The target is the ribonuclease P protein component from an Opitutae bacterium.

Target sequence: MRLRKSWEFKSVKKKGVKHMGSNFWLQIAFDNEDKQIPKLGIITSRRFGNAVNRNKSKRLIREIFRKNIKSFPMGSKSVFIPKPKMLLKSFKSIEREILAAVSNTISK

Starting minibinder sequence: MSFEEEFEERKEEVTEFLLDYALEEEGGMTEDEMREDVYDLAQAMFDALYPEFEPNSSDLAEVANRVVELYKENQ

In silico complex, binder last:
């Protein structure tokens, strides 16, 4: 017998695909019936350094999201959890990784 | 599916996500620090992804406790 059923639970409708990389975690939730503009959430953990760096990471992700909003599905909700290493990378590098993660998430 | 069933599924989805997060982060955190971090992240995820649900402190504590329990089982 297994311990608890939590890891046996199947994803249900609207559960998106996760991107678990060294620069950020991303989860995108979809609702095909929802035609609203893509939404963005950014969550920083206490381990992400000081408030200045947390704000820099949020600003970077917001700028990439706004620049590339057409790449995000209508009705989607995208939640990023940035990691400290992200601030060591260029804008273009992070943009490229984000767009690749989004593309992989919606190609089902 | 009922509203209550959907809410339970969203709690499981958030639990699974945050467990993956915790397992990938190389430690240094105490169990209590992890529980607090996960609690705050869970609340933020619901606010951002599932604003139609309003988890109370008991719901968020449930998620945080389950993440910590599962994390320890995977060590």
């Amino acid at each position: 017998m297994r311990l608890r059923k939590s890891w046996e639970f199947k994803s249900v409708k609207k559960k998106g695909v996760k991107h678990m990389g060294s620069n950020f975690w991303l989860q995108i939730a979809f609702d095909n019936e929802d035609k609203q503009i893509p939404k963005l959430g950014i969550i920083t953990s206490r381990r992400f350094g000081n408030a200045v760096n947390r704000n820099k990471s949020k600003r970077l992700i917001r700028e990439i999201f706004r620049k590339n909003i057409k790449s995000f599905p209508m009705g989607s909700k995208s939640v990023f959890i940035p990691k400290p290493k992200m601030l060591l990378k260029s804008f273009k590098s992070i943009e490229r990784e984000i767009l690749a993660a989004v593309s992989n998430t919606i190609s089902k | 599916m009922s509203f209550e069933e959907e809410f339970e599924e969203r709690k499981e989805e958030v639990t699974e996500f945050l467990l993956d997060y915790a397992l990938e982060e190389e430690g240094g955190m105490t169990e209590d620090e992890m529980r607090e971090d996960v609690y705050d992240l869970a609340q933020a995820m619901f606010d951002a992804l599932y604003p139609e649900f309003e988890p109370n402190s008991s719901d968020l504590a449930e998620v945080a406790n389950r993440v910590v329990e599962l994390y320890k089982e995977n060590q």

All structures and binding effects described here are computed predictions, not laboratory measurements.

What does E24D do, shortening a binder glutamate in helix 1 that hydrogen-bonds to and rests against target W25 and forms a salt bridge with K83?

In silico, it outperforms the starting design by a wide margin and becomes the parent, the design on which further swaps are made. Aspartate keeps the same contacts, while binder F17 gains target M20 and L26 and a few other contacts lapse. The shorter acid may seat the helix more snugly on the target's strands.

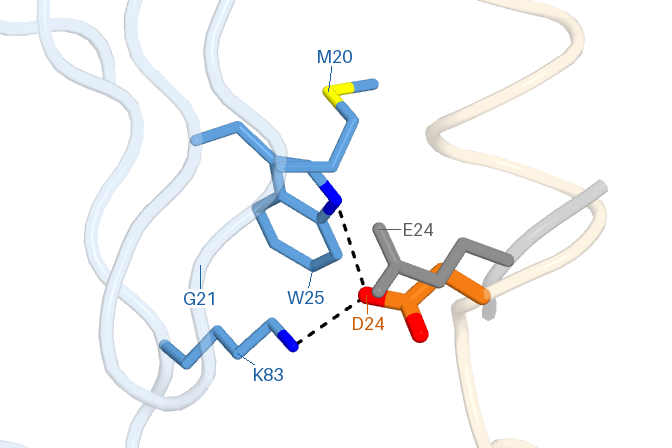
E24D beside target M20, G21, W25 and K83, with the old side chain gray, the new one orange and target residues blue. Only one of the repeated predictions is pictured each time, with dashes for its possible hydrogen bonds; the text counts only contacts that most of the models share.

How does Y21L/L49E/Y50L/E52Y fare? Binder Y21 in helix 1 touches target W25, and L49 in helix 2 covers target Q27, K77 and V79. In the following loop, Y50 meets target A29 and E52 has no regular partner.

It underperforms the parent severely in silico, and no reliable bound arrangement emerges. Stripping hydrophobic surface from several contacts is a plausible cause, though no single swap can be blamed.

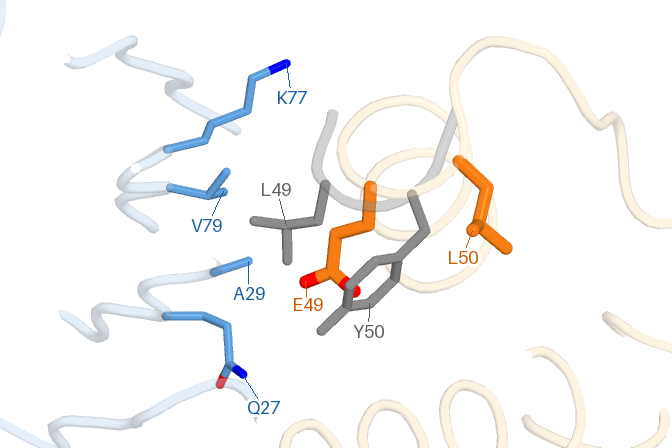
L49E and Y50L overlaid on the parent's pose, near target Q27, A29, K77 and V79.

What about E16D/T30S, where binder E16 in helix 1 grazes target K18 and loop residue T30 makes no lasting contact?

This variant outperforms the parent in silico, and both swaps carry forward. D16 forms a salt bridge with target K18, while S30 stays unengaged. Binder E13 also gains target K15, and Y50 hydrogen-bonds to the backbone of target G16. Better charge pairing may explain the gain, but neither swap is tested alone.

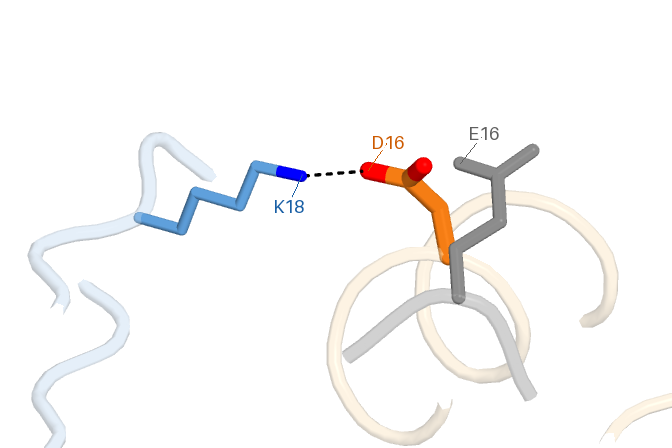
E16D next to target K18.

What follows from A44I, which enlarges a helix 2 alanine lying against target I43?

The variant greatly underperforms in silico and cannot be placed on the target with confidence. A bulky, beta-branched side chain may crowd this spot or suit the helix poorly.

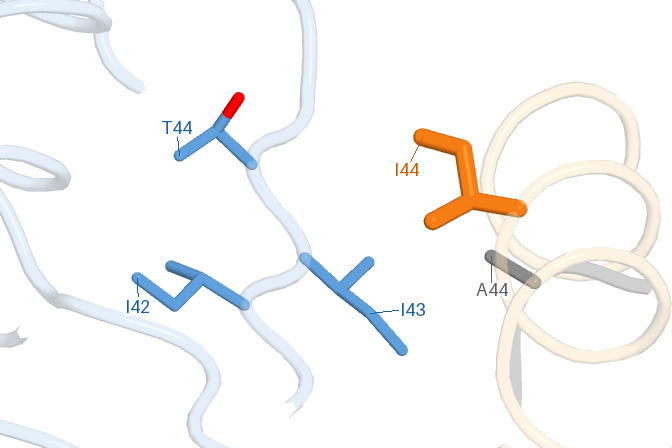
A44I with target I42, I43 and T44.

Binder D20 in helix 1 pairs with the charge of target K18 and leans on M20. How does D20Q compare?

It underperforms the parent heavily in silico. Glutamine still touches target M20, but the salt bridge is gone, and a new hydrogen bond from binder Y21 to target S45 does not compensate. The negative charge probably matters here.

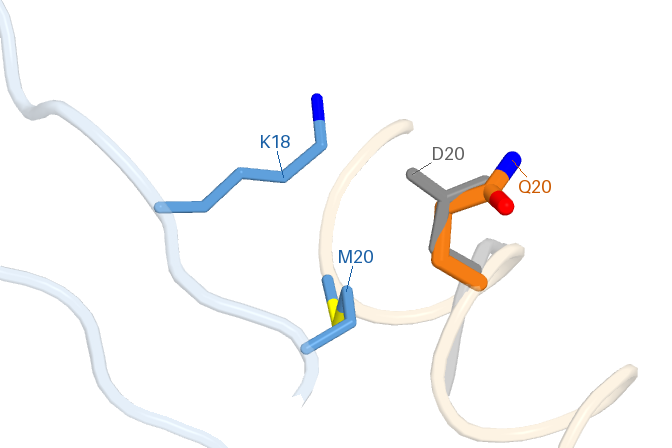
D20Q beside target K18 and M20.

What happens when the same swap is part of F7L/D20Q/L49N/E54G? Binder F7 in helix 1 touches target M1, L49 covers target Q27, K77 and V79, and loop residue E54 forms salt bridges with target R2 and R4.

In silico, this variant underperforms by a large margin. L7 and G54 lose their partners, Q20 lacks the salt bridge, and N49 hydrogen-bonds to target Q27 and touches A29 but leaves K77 and V79. D20Q could account for the drop by itself, so the other effects are unclear.

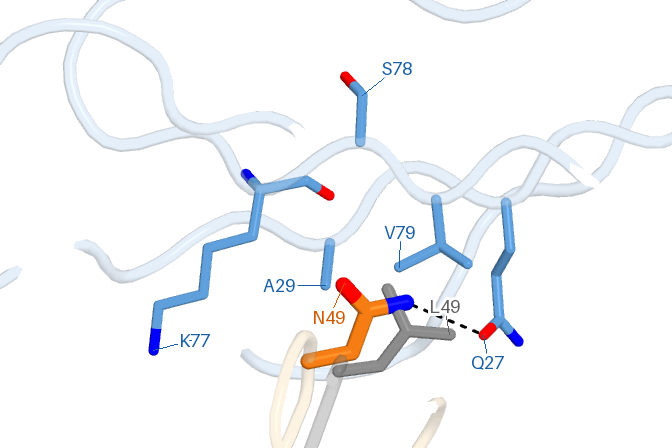
L49N among target Q27, A29, K77, S78 and V79.

How does A44V fare, placing valine where the binder's helix 2 alanine meets target I43?

It underperforms the parent sharply in silico. Valine still touches I43, so the contacts offer no explanation. Its beta branching, shared with isoleucine, may be unwelcome in this helix.

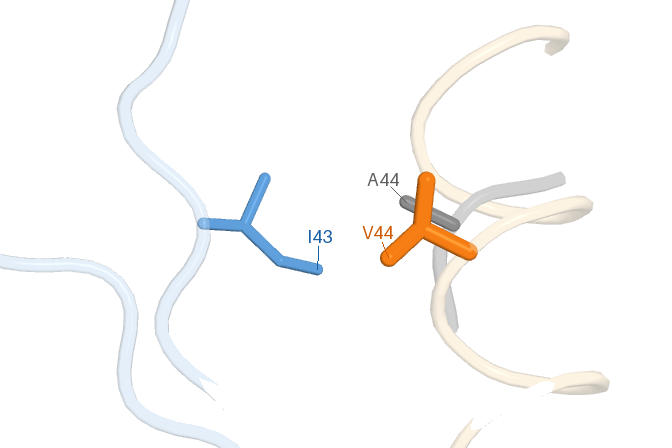
A44V against target I43.

What comes of D37E/A44D in helix 2, where binder D37 brushes target S45 and R46, and A44 meets target I43?

The pair strongly underperforms in silico. E37 hydrogen-bonds to target S45 and touches R47, and D44 stays on target I43, but the binder's D16 salt bridge and Y50 hydrogen bond disappear. Those losses may contribute, though the two swaps cannot be separated.

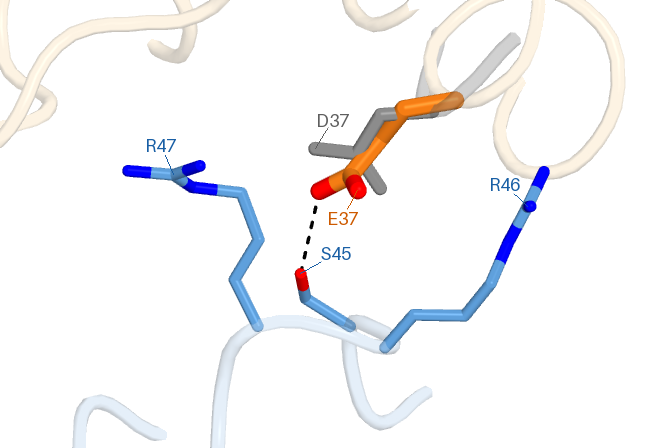
D37E near target S45, R46 and R47.

Early in helix 1, binder E6 touches target V12 and F7 touches target M1. What does E6K/F7V do?

It underperforms the parent in silico. Neither new residue holds a contact, the binder shifts, and its E13 and Y50 lose their hydrogen bonds to target G16. The old pair may help position the helix, and lysine may be repelled by this basic target.

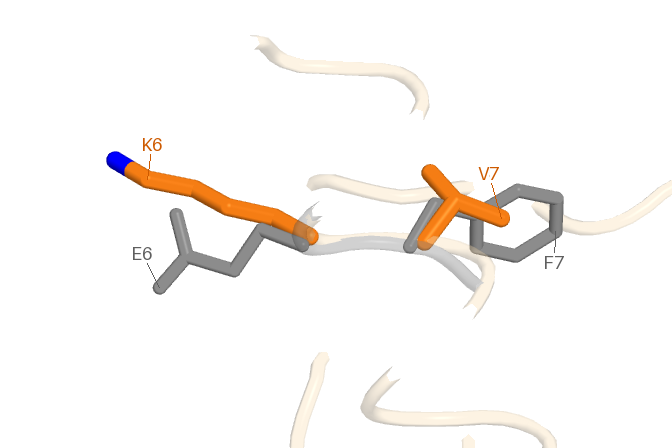
E6K/F7V with the parent overlaid on the new pose and no target residue near enough to draw.

How does D24N/M29Y/L49V/E54G compare? Binder D24 engages target W25 and K83, loop residue M29 lies against target R47, L49 covers target Q27, K77 and V79, and E54 pairs with target R2 and R4.

The variant underperforms in silico and docks differently. N24 touches target M20 and W25 without the old hydrogen bond or salt bridge, V49 only skims the surface, G54 disengages, and Y29 hydrogen-bonds to target R47. Looser anchoring at binder positions 24 and 49 is a possible cause.

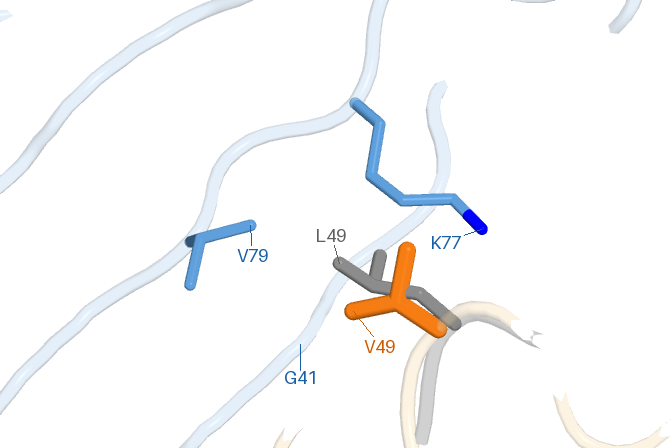
L49V near target G41, K77 and V79, with the parent overlaid on the new pose.

What is the effect of F17S/E52Q? Binder F17 in helix 1 nestles among target K18, M20, W25, L26, Q27 and I81, while loop residue E52 now pairs with target K14.

This variant underperforms the parent by far in silico. S17 offers only a hydrogen bond to target K18, Q52 has no stable partner, and the binder shifts. Losing the ring's broad packing is probably the main cost.

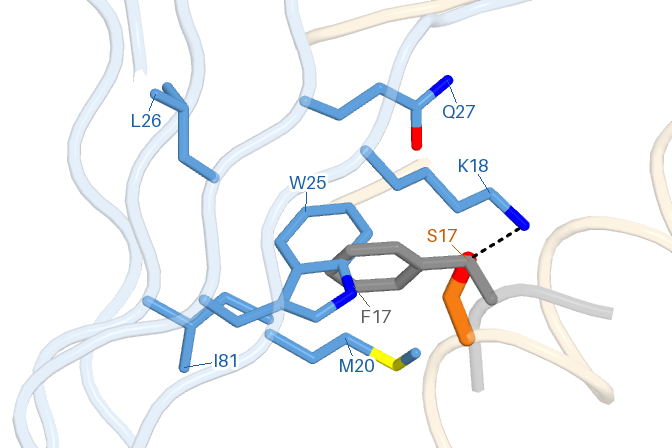
F17S amid target K18, M20, W25, L26, Q27 and I81.

What does M29Y do alone, at the binder loop position resting on target R47?

It roughly matches the parent in silico and is not kept. Tyrosine lies against the same arginine. The backbone of binder G28 gains a hydrogen bond to it, perhaps offset by lost contacts with target K15 and K18.

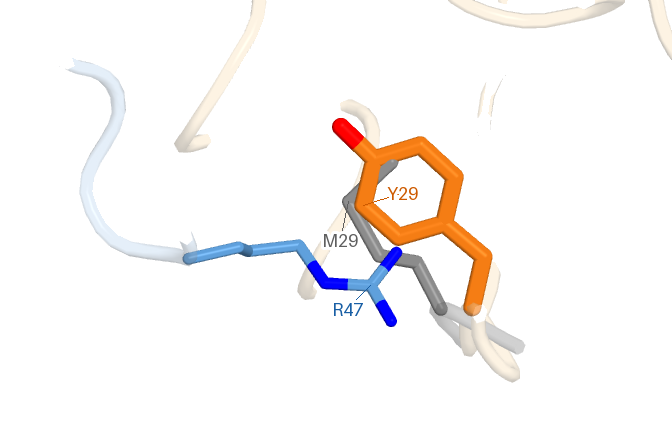
M29Y beside target R47.

How do previously tried swaps behave together in M29Y/D37E/A44D/E54G? Binder M29 touches target R47, D37 brushes target S45 and R46, A44 meets target I43, and E54 pairs with target R2 and R4.

The combination outperforms the parent in silico and replaces it. E37 forms a salt bridge with target R47 while Y29 lies against that arginine; D44 stays on target I43, and G54 lets go. Since D37E/A44D does poorly alone, its effect evidently depends on M29Y, E54G or both. Tyrosine may hold the arginine where glutamate can reach it.

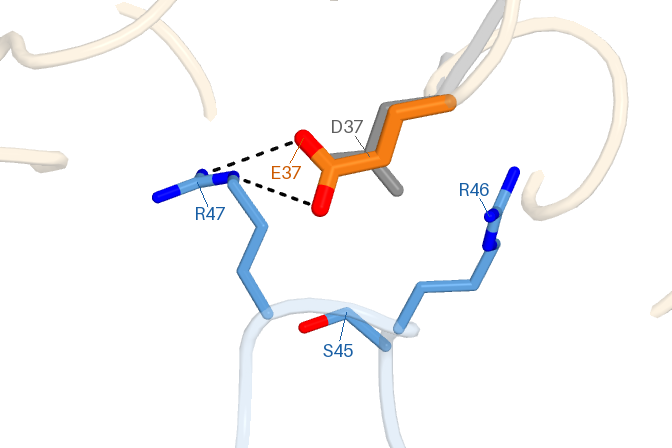
D37E with target S45, R46 and R47.

What about E9D/D44N/A48F/L49N? Binder E9 in helix 1 has no consistent contact. In helix 2, D44 meets target I43, A48 grazes target K77 and V79, and L49 covers those two plus Q27 and A29.

In silico, it underperforms drastically, with no dependable placement on the target. Phenylalanine may crowd the patch just as asparagine removes its hydrophobic partner, but the individual effects are unresolved.

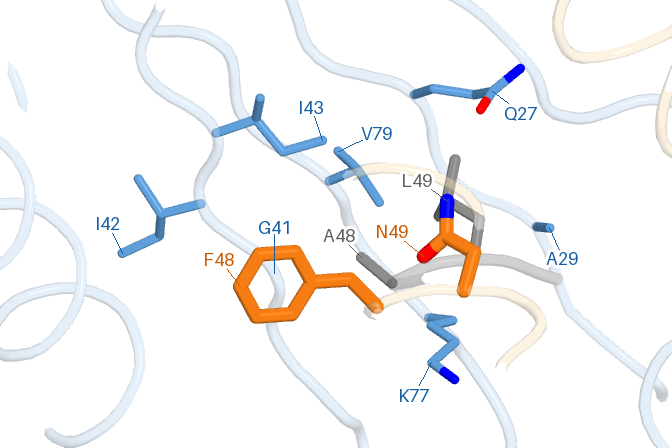
L49N and A48F near target Q27, A29, I43, K77 and V79.

How does F17S fare alone, replacing the helix 1 ring that spans target K18, M20, W25, L26, Q27 and I81?

It greatly underperforms the parent in silico. Serine touches target W25 and hydrogen-bonds to Q27, but the binder shifts and its D24 loses the hydrogen bond to W25. This isolated swap suggests that the ring anchors the helix.

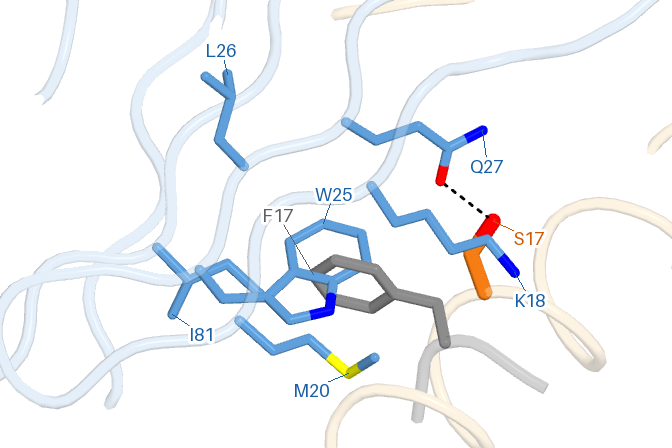
F17S facing target K18, M20, W25, L26, Q27 and I81.

What results from E6K/D16N/E25R/E37R? In helix 1, binder E6 now pairs with target K13 and D16 grazes target K18. Loop residue E25 and helix 2 residue E37 both form salt bridges with target R47.

The variant underperforms steeply in silico, and its bound position is uncertain. Removing acids and setting positive charges opposite lysine and arginine likely turns attraction into repulsion.

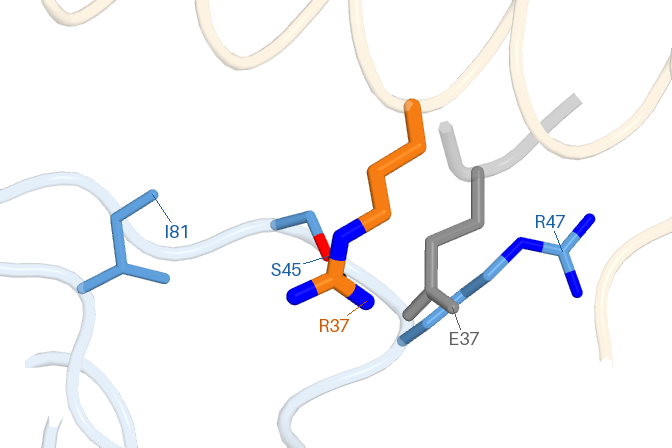
E37R near target S45, R47 and I81.

The best design overall carries E16D/E24D/M29Y/T30S/D37E/A44D/E54G. It far outperforms the start in silico, with a confidently predicted interface.

Final sequence: MSFEEEFEERKEEVTDFLLDYALDEEGGYSEDEMREEVYDLAQDMFDALYPEFGPNSSDLAEVANRVVELYKENQ

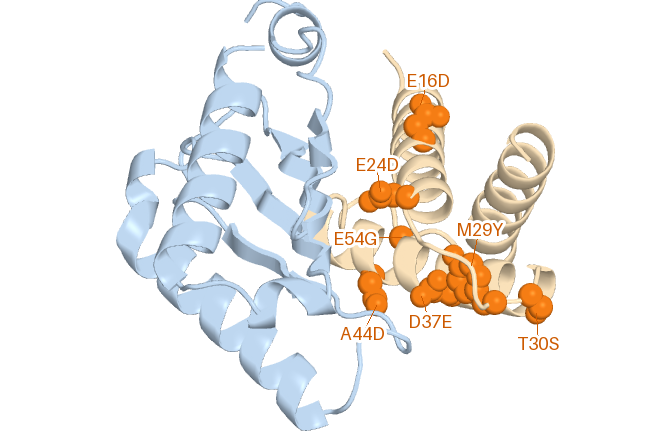
The final complex, with the target pale blue, the binder pale orange and side chains that differ from the start as orange spheres.

Against this target, the predictions favor a hydrophobic center bordered by acids. The binder's aromatic F17 and Y21 cover the strands around target W25 and I81, while L49 and Y50 supply nonpolar contact around target A29 and V79. The evidence is firmest for F17, since the others change only in groups.

Short acids are favored at binder positions 20 and 24, facing target K18 and K83. Binder glutamates 6, 25, 36 and 37 meet target K13, R46 and R47, although E37 and D44 help only in the combination with Y29 and G54. The predictions argue against shrinking binder F17 to serine, neutralizing D20 or putting a beta-branched residue at 44, and, less directly, against making 49 polar or placing positive charges opposite the target's basic loops.